The target is the bacterial ribosomal silencing factor RsfS: MSFSYQIAKKASKLAFSKKAEDILIIEIKDLTSISDYFVICTANSAIHAKTIYETILDGFISEEKPYRTEGLNNSSWIIMDYVNVVIHIFQEKERNYYSIERLWDDGNFEKFKNVE

The starting antibody Fv, with heavy (HC) and light (LC) chains each numbered sequentially: VH: QVQLVQSGAEVKKPGSSVKVSCKASGGSFDSSHDIISWVRQAPGQGLEWMGGIIPILGLTNYAQKFQGRVTITADESTSTAYMELSSLRSEDTAVYYCARAEPGEGYAVWGQGTTVTVSS VL: DIQMTQSPSSVSTSVGDRVTITCRASQDINSFLAWYQQKPGKAPKLLIYDASTLYSGVPSRFSGSGSGTDFTLTISTLQPEDFATYYCQQFTGMRFTFGGGTKVDIK

Co-folded model of the target and the binder:
Amino acid sequence: MSFSYQIAKKASKLAFSKKAEDILIIEIKDLTSISDYFVICTANSAIHAKTIYETILDGFISEEKPYRTEGLNNSSWIIMDYVNVVIHIFQEKERNYYSIERLWDDGNFEKFKNVE
Amino acid sequence: QVQLVQSGAEVKKPGSSVKVSCKASGGSFDSSHDIISWVRQAPGQGLEWMGGIIPILGLTNYAQKFQGRVTITADESTSTAYMELSSLRSEDTAVYYCARAEPGEGYAVWGQGTTVTVSS
Amino acid sequence: DIQMTQSPSSVSTSVGDRVTITCRASQDINSFLAWYQQKPGKAPKLLIYDASTLYSGVPSRFSGSGSGTDFTLTISTLQPEDFATYYCQQFTGMRFTFGGGTKVDIK
Repeated sequence: MSFSYQIAKKASKLAFSKKAEDILIIEIKDLTSISDYFVICTANSAIHAKTIYETILDGFISEEKPYRTEGLNNSSWIIMDYVNVVIHIFQEKERNYYSIERLWDDGNFEKFKNVE
Repeated sequence: QVQLVQSGAEVKKPGSSVKVSCKASGGSFDSSHDIISWVRQAPGQGLEWMGGIIPILGLTNYAQKFQGRVTITADESTSTAYMELSSLRSEDTAVYYCARAEPGEGYAVWGQGTTVTVSS
Repeated sequence: DIQMTQSPSSVSTSVGDRVTITCRASQDINSFLAWYQQKPGKAPKLLIYDASTLYSGVPSRFSGSGSGTDFTLTISTLQPEDFATYYCQQFTGMRFTFGGGTKVDIK
């Protein structure tokens, strides 16, 4: 289990704790140089997306700061770039429109399930 | 009054490459989530999507037909996208457009087009 | 890539007529389809996105419908400025494809 994967799992658990939906972990390290993992989740409103964002940010506050954060103003698609892991918080319409998970036909996909 | 302004017309020999630029100009322009796409139109023919980029991520996707010949890049600091097409052939003679799609919308903003002529 | 089959390829018609153009996707694209108008020598102009949502400033005589694989653009009462070529385009998964186009000509 890689260090990047442990970061992806922590981010997923934090998103789940705030009722994020359709949480997906995609391993892309062998497919692109962008990152090792994408974590993708869905929020039902701008306020919900911001809550998920804040929860993830706070959960990593003693470990890492994001290299870059984008999309906070309207929160339709928030990007939190932790270099080896990029977290995507979408509102439902934007999740379906961009469907960025579909770019990784041969990627390793994991639907997050909270255990314990 | 945001506009996409493309580089000028080019005449190329078969086997060479062309690189077309597409610069956003005017007012406030936010390309952080926008998709910048390249679309071409051969004389008397329809529109053909070539590929696109999300500049903030450097995330590209290309139409299967152009995979391996097209390279799309973006420079966020200058609000400029580029499309390079290699191994040019006479059938690559076309008008090349860049277009911008905002989240949840279609391509509302188009460049003026760049004519590329590949001499036979 | 997803194939978009557009029909008819052309139609001869008169001002005031109702024009219907169809577009079929090779697989389910939900509602992620746009319609464009193009006049000779000009870039395409967005009319409709998300299958049925009218883009700002587009006249209400234009309407779109459909979901899944079958989509329709309707011009309820054709105006002189509506003689043009129309294209559908799917917007799924950063892989975009255009239909073959429909030329609407004066009879």

All structures and effects on binding are computational predictions, not measurements.

## Variant 1

With HC H33Y in CDR-H1 and LC T92M in CDR-L3, the binder is predicted to bind less strongly. HC H33 packs against target E70 and W77 and hydrogen-bonds to the W77 backbone. Tyrosine gives up E70 but adds G71, I79 and Y98, while LC 92 stays peripheral. Elsewhere, contacts with target R68 and H88 disappear, including a salt bridge from HC E76. The starting design remains the template for further substitutions.

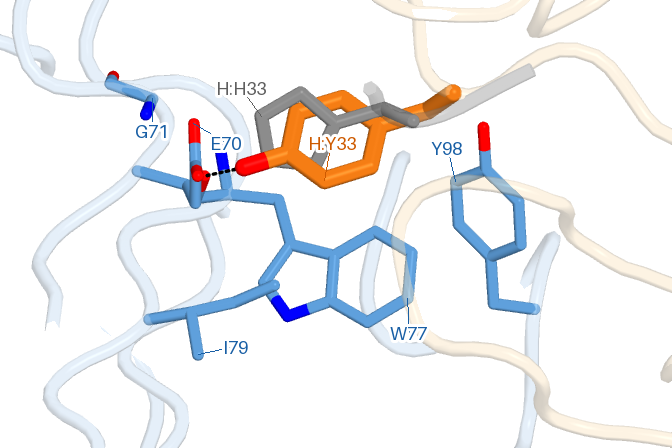
HC H33Y near target E70, G71, W77, I79 and Y98, with the old side chain gray, the new one orange and the target blue. In every panel, a dashed line is a polar contact in that particular model; the description keeps to bonds found in a majority of the models.

## Variant 2

Following HC E105K in CDR-H3 and LC F32I in CDR-L1, the binder is expected to hold the target less tightly. HC 105 loses its backbone hydrogen bond to target Y97. The smaller isoleucine keeps Y97 but no longer reaches target N96. Either loss could matter, and neither substitution is kept.

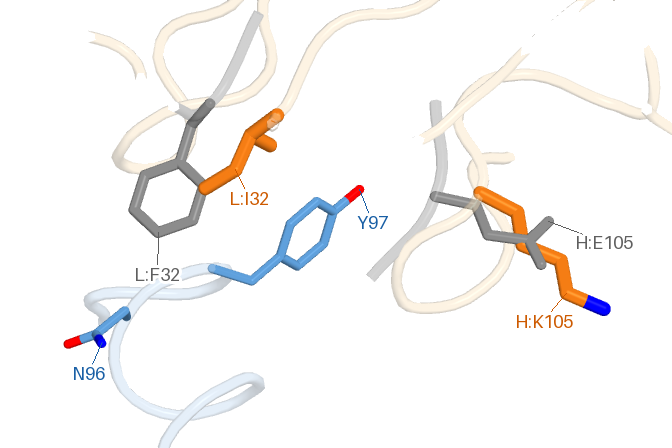
LC F32I and HC E105K with target N96 and Y97.

## Variant 3

Versus the template, the variant with HC Y107F and LC F32W is probably the weaker binder. HC 107, in CDR-H3, has no stable target contact either way. Tryptophan at LC 32 keeps target N96 but loses Y97, so a larger ring may fit this helix less well. The template stands.

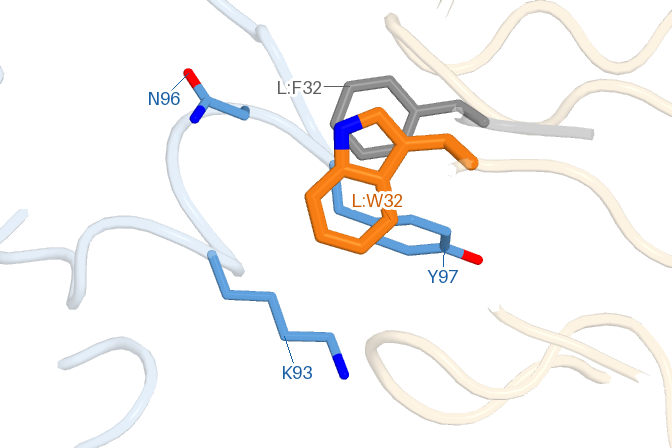
LC F32W with target K93, N96 and Y97.

## Variant 4

Adding HC H33Y, HC L57D and LC G93A should make binding far weaker. No reliable bound structure emerges, and the variant is dropped. In the template, HC L57 in CDR-H2 rests on target W77, I79 and H88, a largely nonpolar patch where burying aspartate is plausibly costly. HC Y33 or the added methyl at LC 93, in CDR-L3, may also contribute.

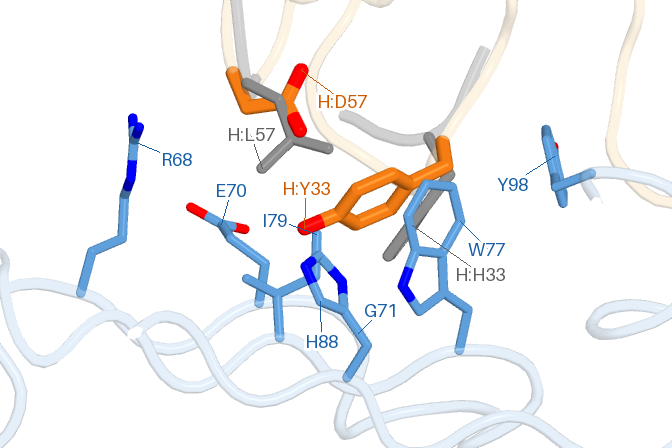
HC H33Y and L57D, laid onto the earlier design's pose, with target R68, E70, G71, W77, I79, H88 and Y98.

## Variant 5

If HC G104L and LC M94F are introduced, the target is predicted to find the binder a tighter partner. Both positions, in CDR-H3 and CDR-L3, previously only graze the target. Leucine now lies against helical target residues K93, E94 and Y97, and phenylalanine against L103. HC I35 also gains target Y97, and HC I56 gains I79.

The added nonpolar packing likely drives the gain. The R68 and H88 contacts lost in variant 1 vanish here too, so they appear dispensable. This variant becomes the template.

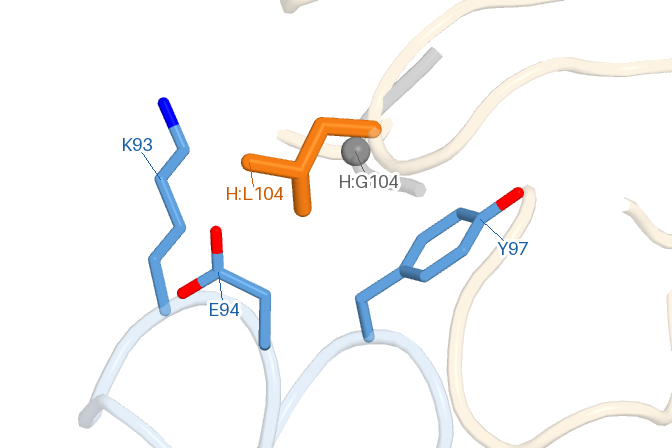
HC G104L with target K93, E94 and Y97.

## Variant 6

Together, HC H33F, HC I56V and LC F91Y are computed to be favorable for binding. Phenylalanine gives up histidine's hydrogen bond to the target W77 backbone but extends the packing from E70 and W77 to G71 and I79. Valine in CDR-H2 adds W77 while retaining E70, I79 and a backbone hydrogen bond to R68. LC 91, in CDR-L3, stays against target Y97. Fuller coverage of the target's strands is a reasonable explanation, and all three substitutions enter the template.

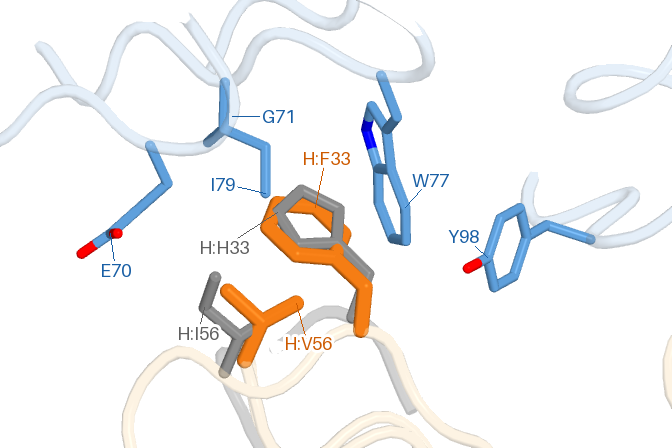
HC H33F and I56V with target E70, G71, W77, I79 and Y98.

## Variant 7

Edited by HC A108G and LC N30L, the binder is predicted to bind about as strongly as the template. HC 108, in CDR-H3, makes no lasting target contact in either form. Leucine in CDR-L1 newly touches target N96, but an extra contact need not bring a benefit. Neither is retained.

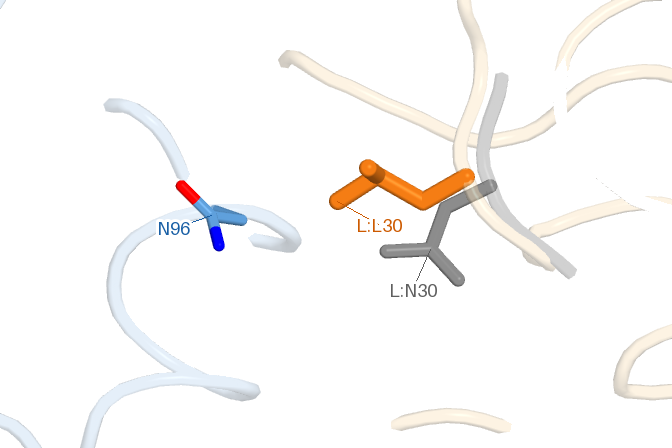
LC N30L with target N96.

## Variant 8

Following HC I35R, HC L59R and LC Y91H, the binder is expected to bind far less tightly. Its placement becomes uncertain, and the template stands. There, HC I35 in CDR-H1 meets target Y97 and Y98, HC L59 in CDR-H2 meets I100, L103 and W104, and LC Y91 meets Y97. Two long, charged side chains and a more polar ring probably suit these hydrophobic surfaces poorly.

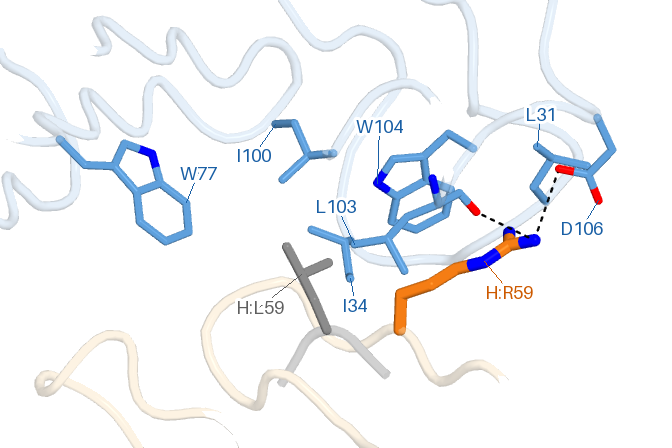
HC L59R with target L31, I34, W77, I100, L103, W104 and D106.

## Variant 9

Against the template, the variant carrying HC I35L and A101I is probably a much weaker binder. It yields no dependable pose and is discarded. Both substitutions are nonpolar, which suggests a problem of shape. Leucine branches differently from the isoleucine touching target Y97 and Y98, and enlarging HC A101 in CDR-H3, which only skims Y97, may cause crowding.

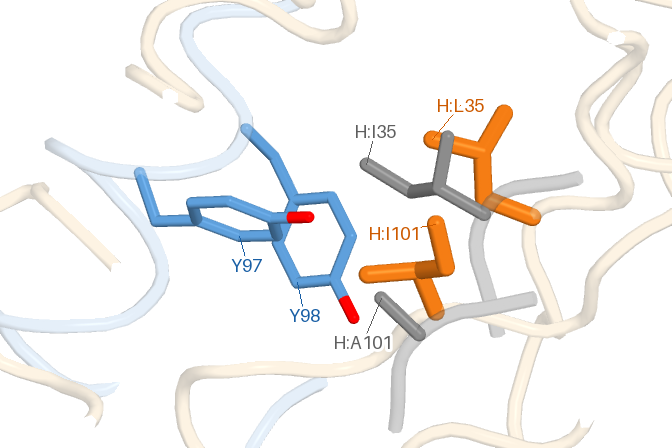
HC I35L and A101I with target Y97 and Y98.

## Variant 10

Adding HC L59V, LC F32I and LC G93Y should leave binding about the same. Valine retains target L103 and W104 but loses I100, and LC 32 lets go of K93, N96 and Y97. LC Y93 preserves glycine's backbone hydrogen bonds to target N96 and Y97 and adds packing on N96 and R102. HC L57 trades target I79 for F38, W77 and H88. Gains may offset losses, and the template is unchanged.

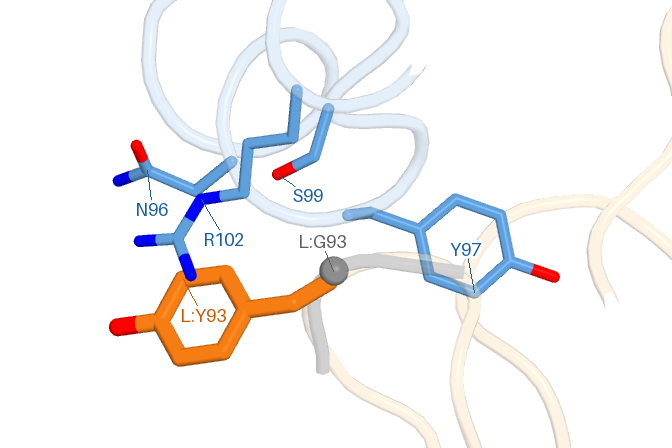
LC G93Y with target N96, Y97, S99 and R102.

## Variant 11

With HC I54V and LC F94Y built in, the target is predicted to find the binder a far looser partner. No trustworthy complex results, so both are set aside. In the template, HC I54 in CDR-H2 spans target W77 and Y98, and LC F94 sits on L103. Shortening the first could leave a gap, while a hydroxyl on the second could be buried without a partner.

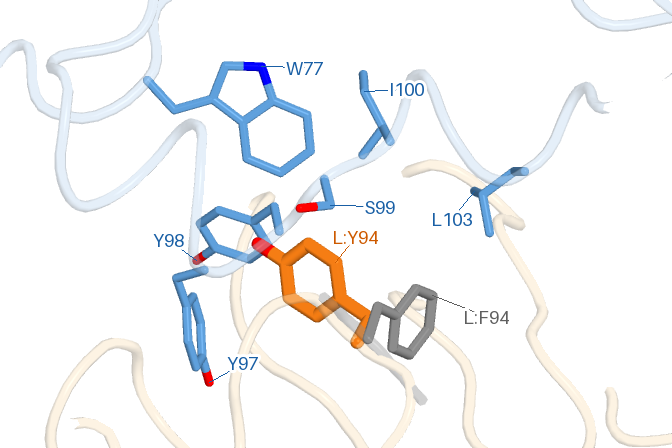
LC F94Y, laid onto the earlier design's pose, with target W77, Y97, Y98, S99, I100 and L103.

## Variant 12

The combination of HC F33Y, L57R, E102K and E105Y is computed to be highly unfavorable for binding. It has no well-defined pose and is not kept. The CDR-H3 glutamates only brush target Y97 in the template, whereas HC F33 and L57 both pack on I79. A hydroxyl and a charge may be unwelcome there. Every variant with HC Y33 has fared worse, though always alongside other substitutions.

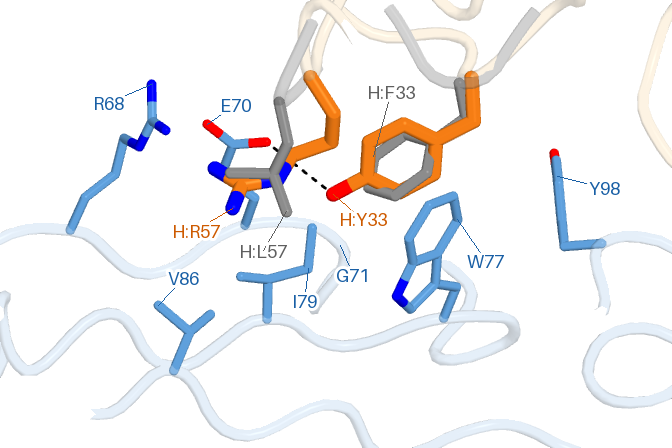
HC F33Y and L57R with target R68, E70, G71, W77, I79, V86 and Y98.

## Variant 13

Edited by LC D50E and Y91V, the binder is predicted to bind less strongly. LC 50, in CDR-L2, keeps its salt bridge to target K93, and LC 91 still touches Y97. The contacts alone do not explain the decline, although valine offers less surface than an aromatic ring. The template stays.

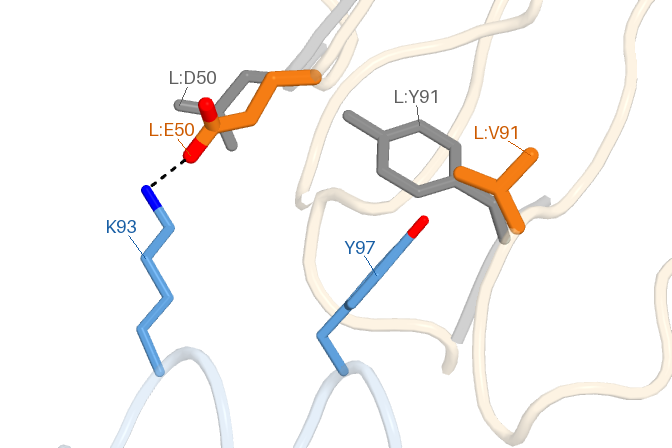
LC D50E and Y91V with target K93 and Y97.

## Variant 14

Following HC S31K, P55L, E105K and Y107F, the binder is expected to bind more tightly. In CDR-H1, serine's hydrogen bond to target E70 gives way to packing by lysine, whose positive charge may complement the glutamate. HC 55, in CDR-H2, and HC 107 make no persistent target contact, and HC 105 still only skims Y97. HC L57 regains target W77.

No single substitution can be credited, and all four join the template. HC E105K and Y107F also appeared in variants 2 and 3, hinting that the LC 32 substitutions caused those declines, though the template has since changed.

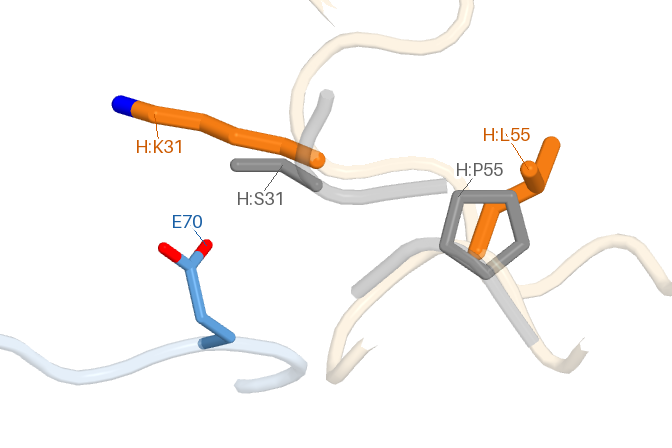
HC S31K and P55L with target E70.

## Variant 15

Compared with the template, the variant with HC K105M and LC G93L is probably an equally good binder. HC 105 remains marginal. Leucine adds packing on target S99 and R102 and keeps the backbone hydrogen bond to N96, but loses the one to Y97. The exchange may roughly balance, and neither is adopted.

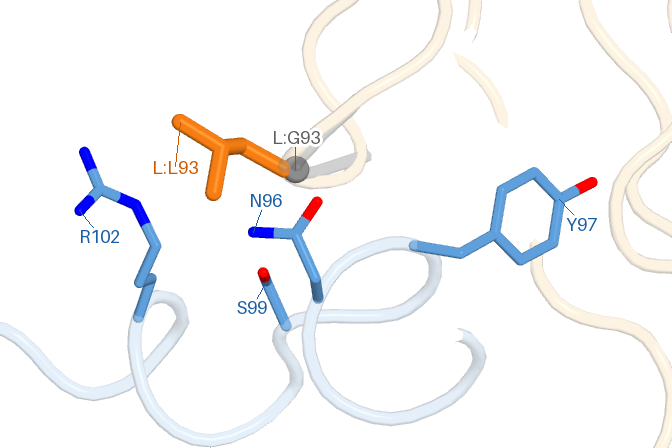
LC G93L with target N96, Y97, S99 and R102.

## Variant 16

Adding HC K31Y and V56W should make binding weaker. HC 31 loses target E70. Tryptophan keeps E70 and I79 but loses W77 and the backbone hydrogen bond to R68, perhaps because it is too bulky to sit as valine does. Both are rejected.

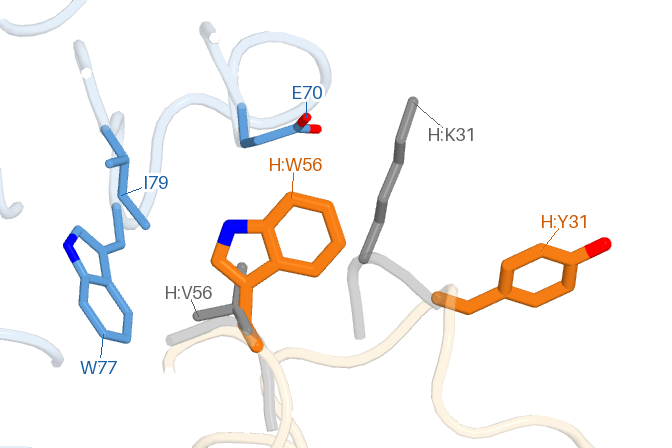
HC V56W and K31Y with target E70, W77 and I79.

## What the target asks of a binder

Variant 14 is the best overall, predicted to bind far better than the start. It carries HC S31K, H33F, P55L, I56V, G104L, E105K and Y107F, plus LC F91Y and M94F.

Its sequence is: VH: QVQLVQSGAEVKKPGSSVKVSCKASGGSFDKSFDIISWVRQAPGQGLEWMGGIILVLGLTNYAQKFQGRVTITADESTSTAYMELSSLRSEDTAVYYCARAEPLKGFAVWGQGTTVTVSS VL: DIQMTQSPSSVSTSVGDRVTITCRASQDINSFLAWYQQKPGKAPKLLIYDASTLYSGVPSRFSGSGSGTDFTLTISTLQPEDFATYYCQQYTGFRFTFGGGTKVDIK

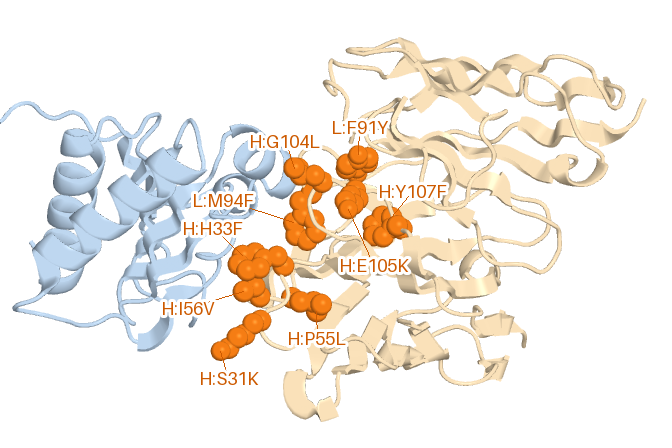
The final complex, with the target pale blue, the binder pale orange and side chains that differ from the start as orange spheres.

The predictions favor nonpolar coverage of two neighboring surfaces, although no substitution was tested alone. On the target's strands, around E70, W77 and I79, they favor phenylalanine at HC 33, compact valine at HC 56 and leucine at HC 57, with lysine at HC 31 beside E70.

On the helical surface, around target Y97, Y98 and L103, they favor isoleucine at HC 35 and 54, leucine at HC 59 and 104, and aromatic rings at LC 32, 91 and 94. Polar support comes from LC D50 pairing with target K93 and from the LC 93 and 94 backbones. LC 93 and HC 105 appear to tolerate varied side chains.

The predictions argue against charges at HC 35, 57 and 59, tyrosine at HC 33 or LC 94, and tryptophan at HC 56 or LC 32. Even conservative swaps at HC 35 and 54 deserve caution, since shape seems to matter here as much as hydrophobicity.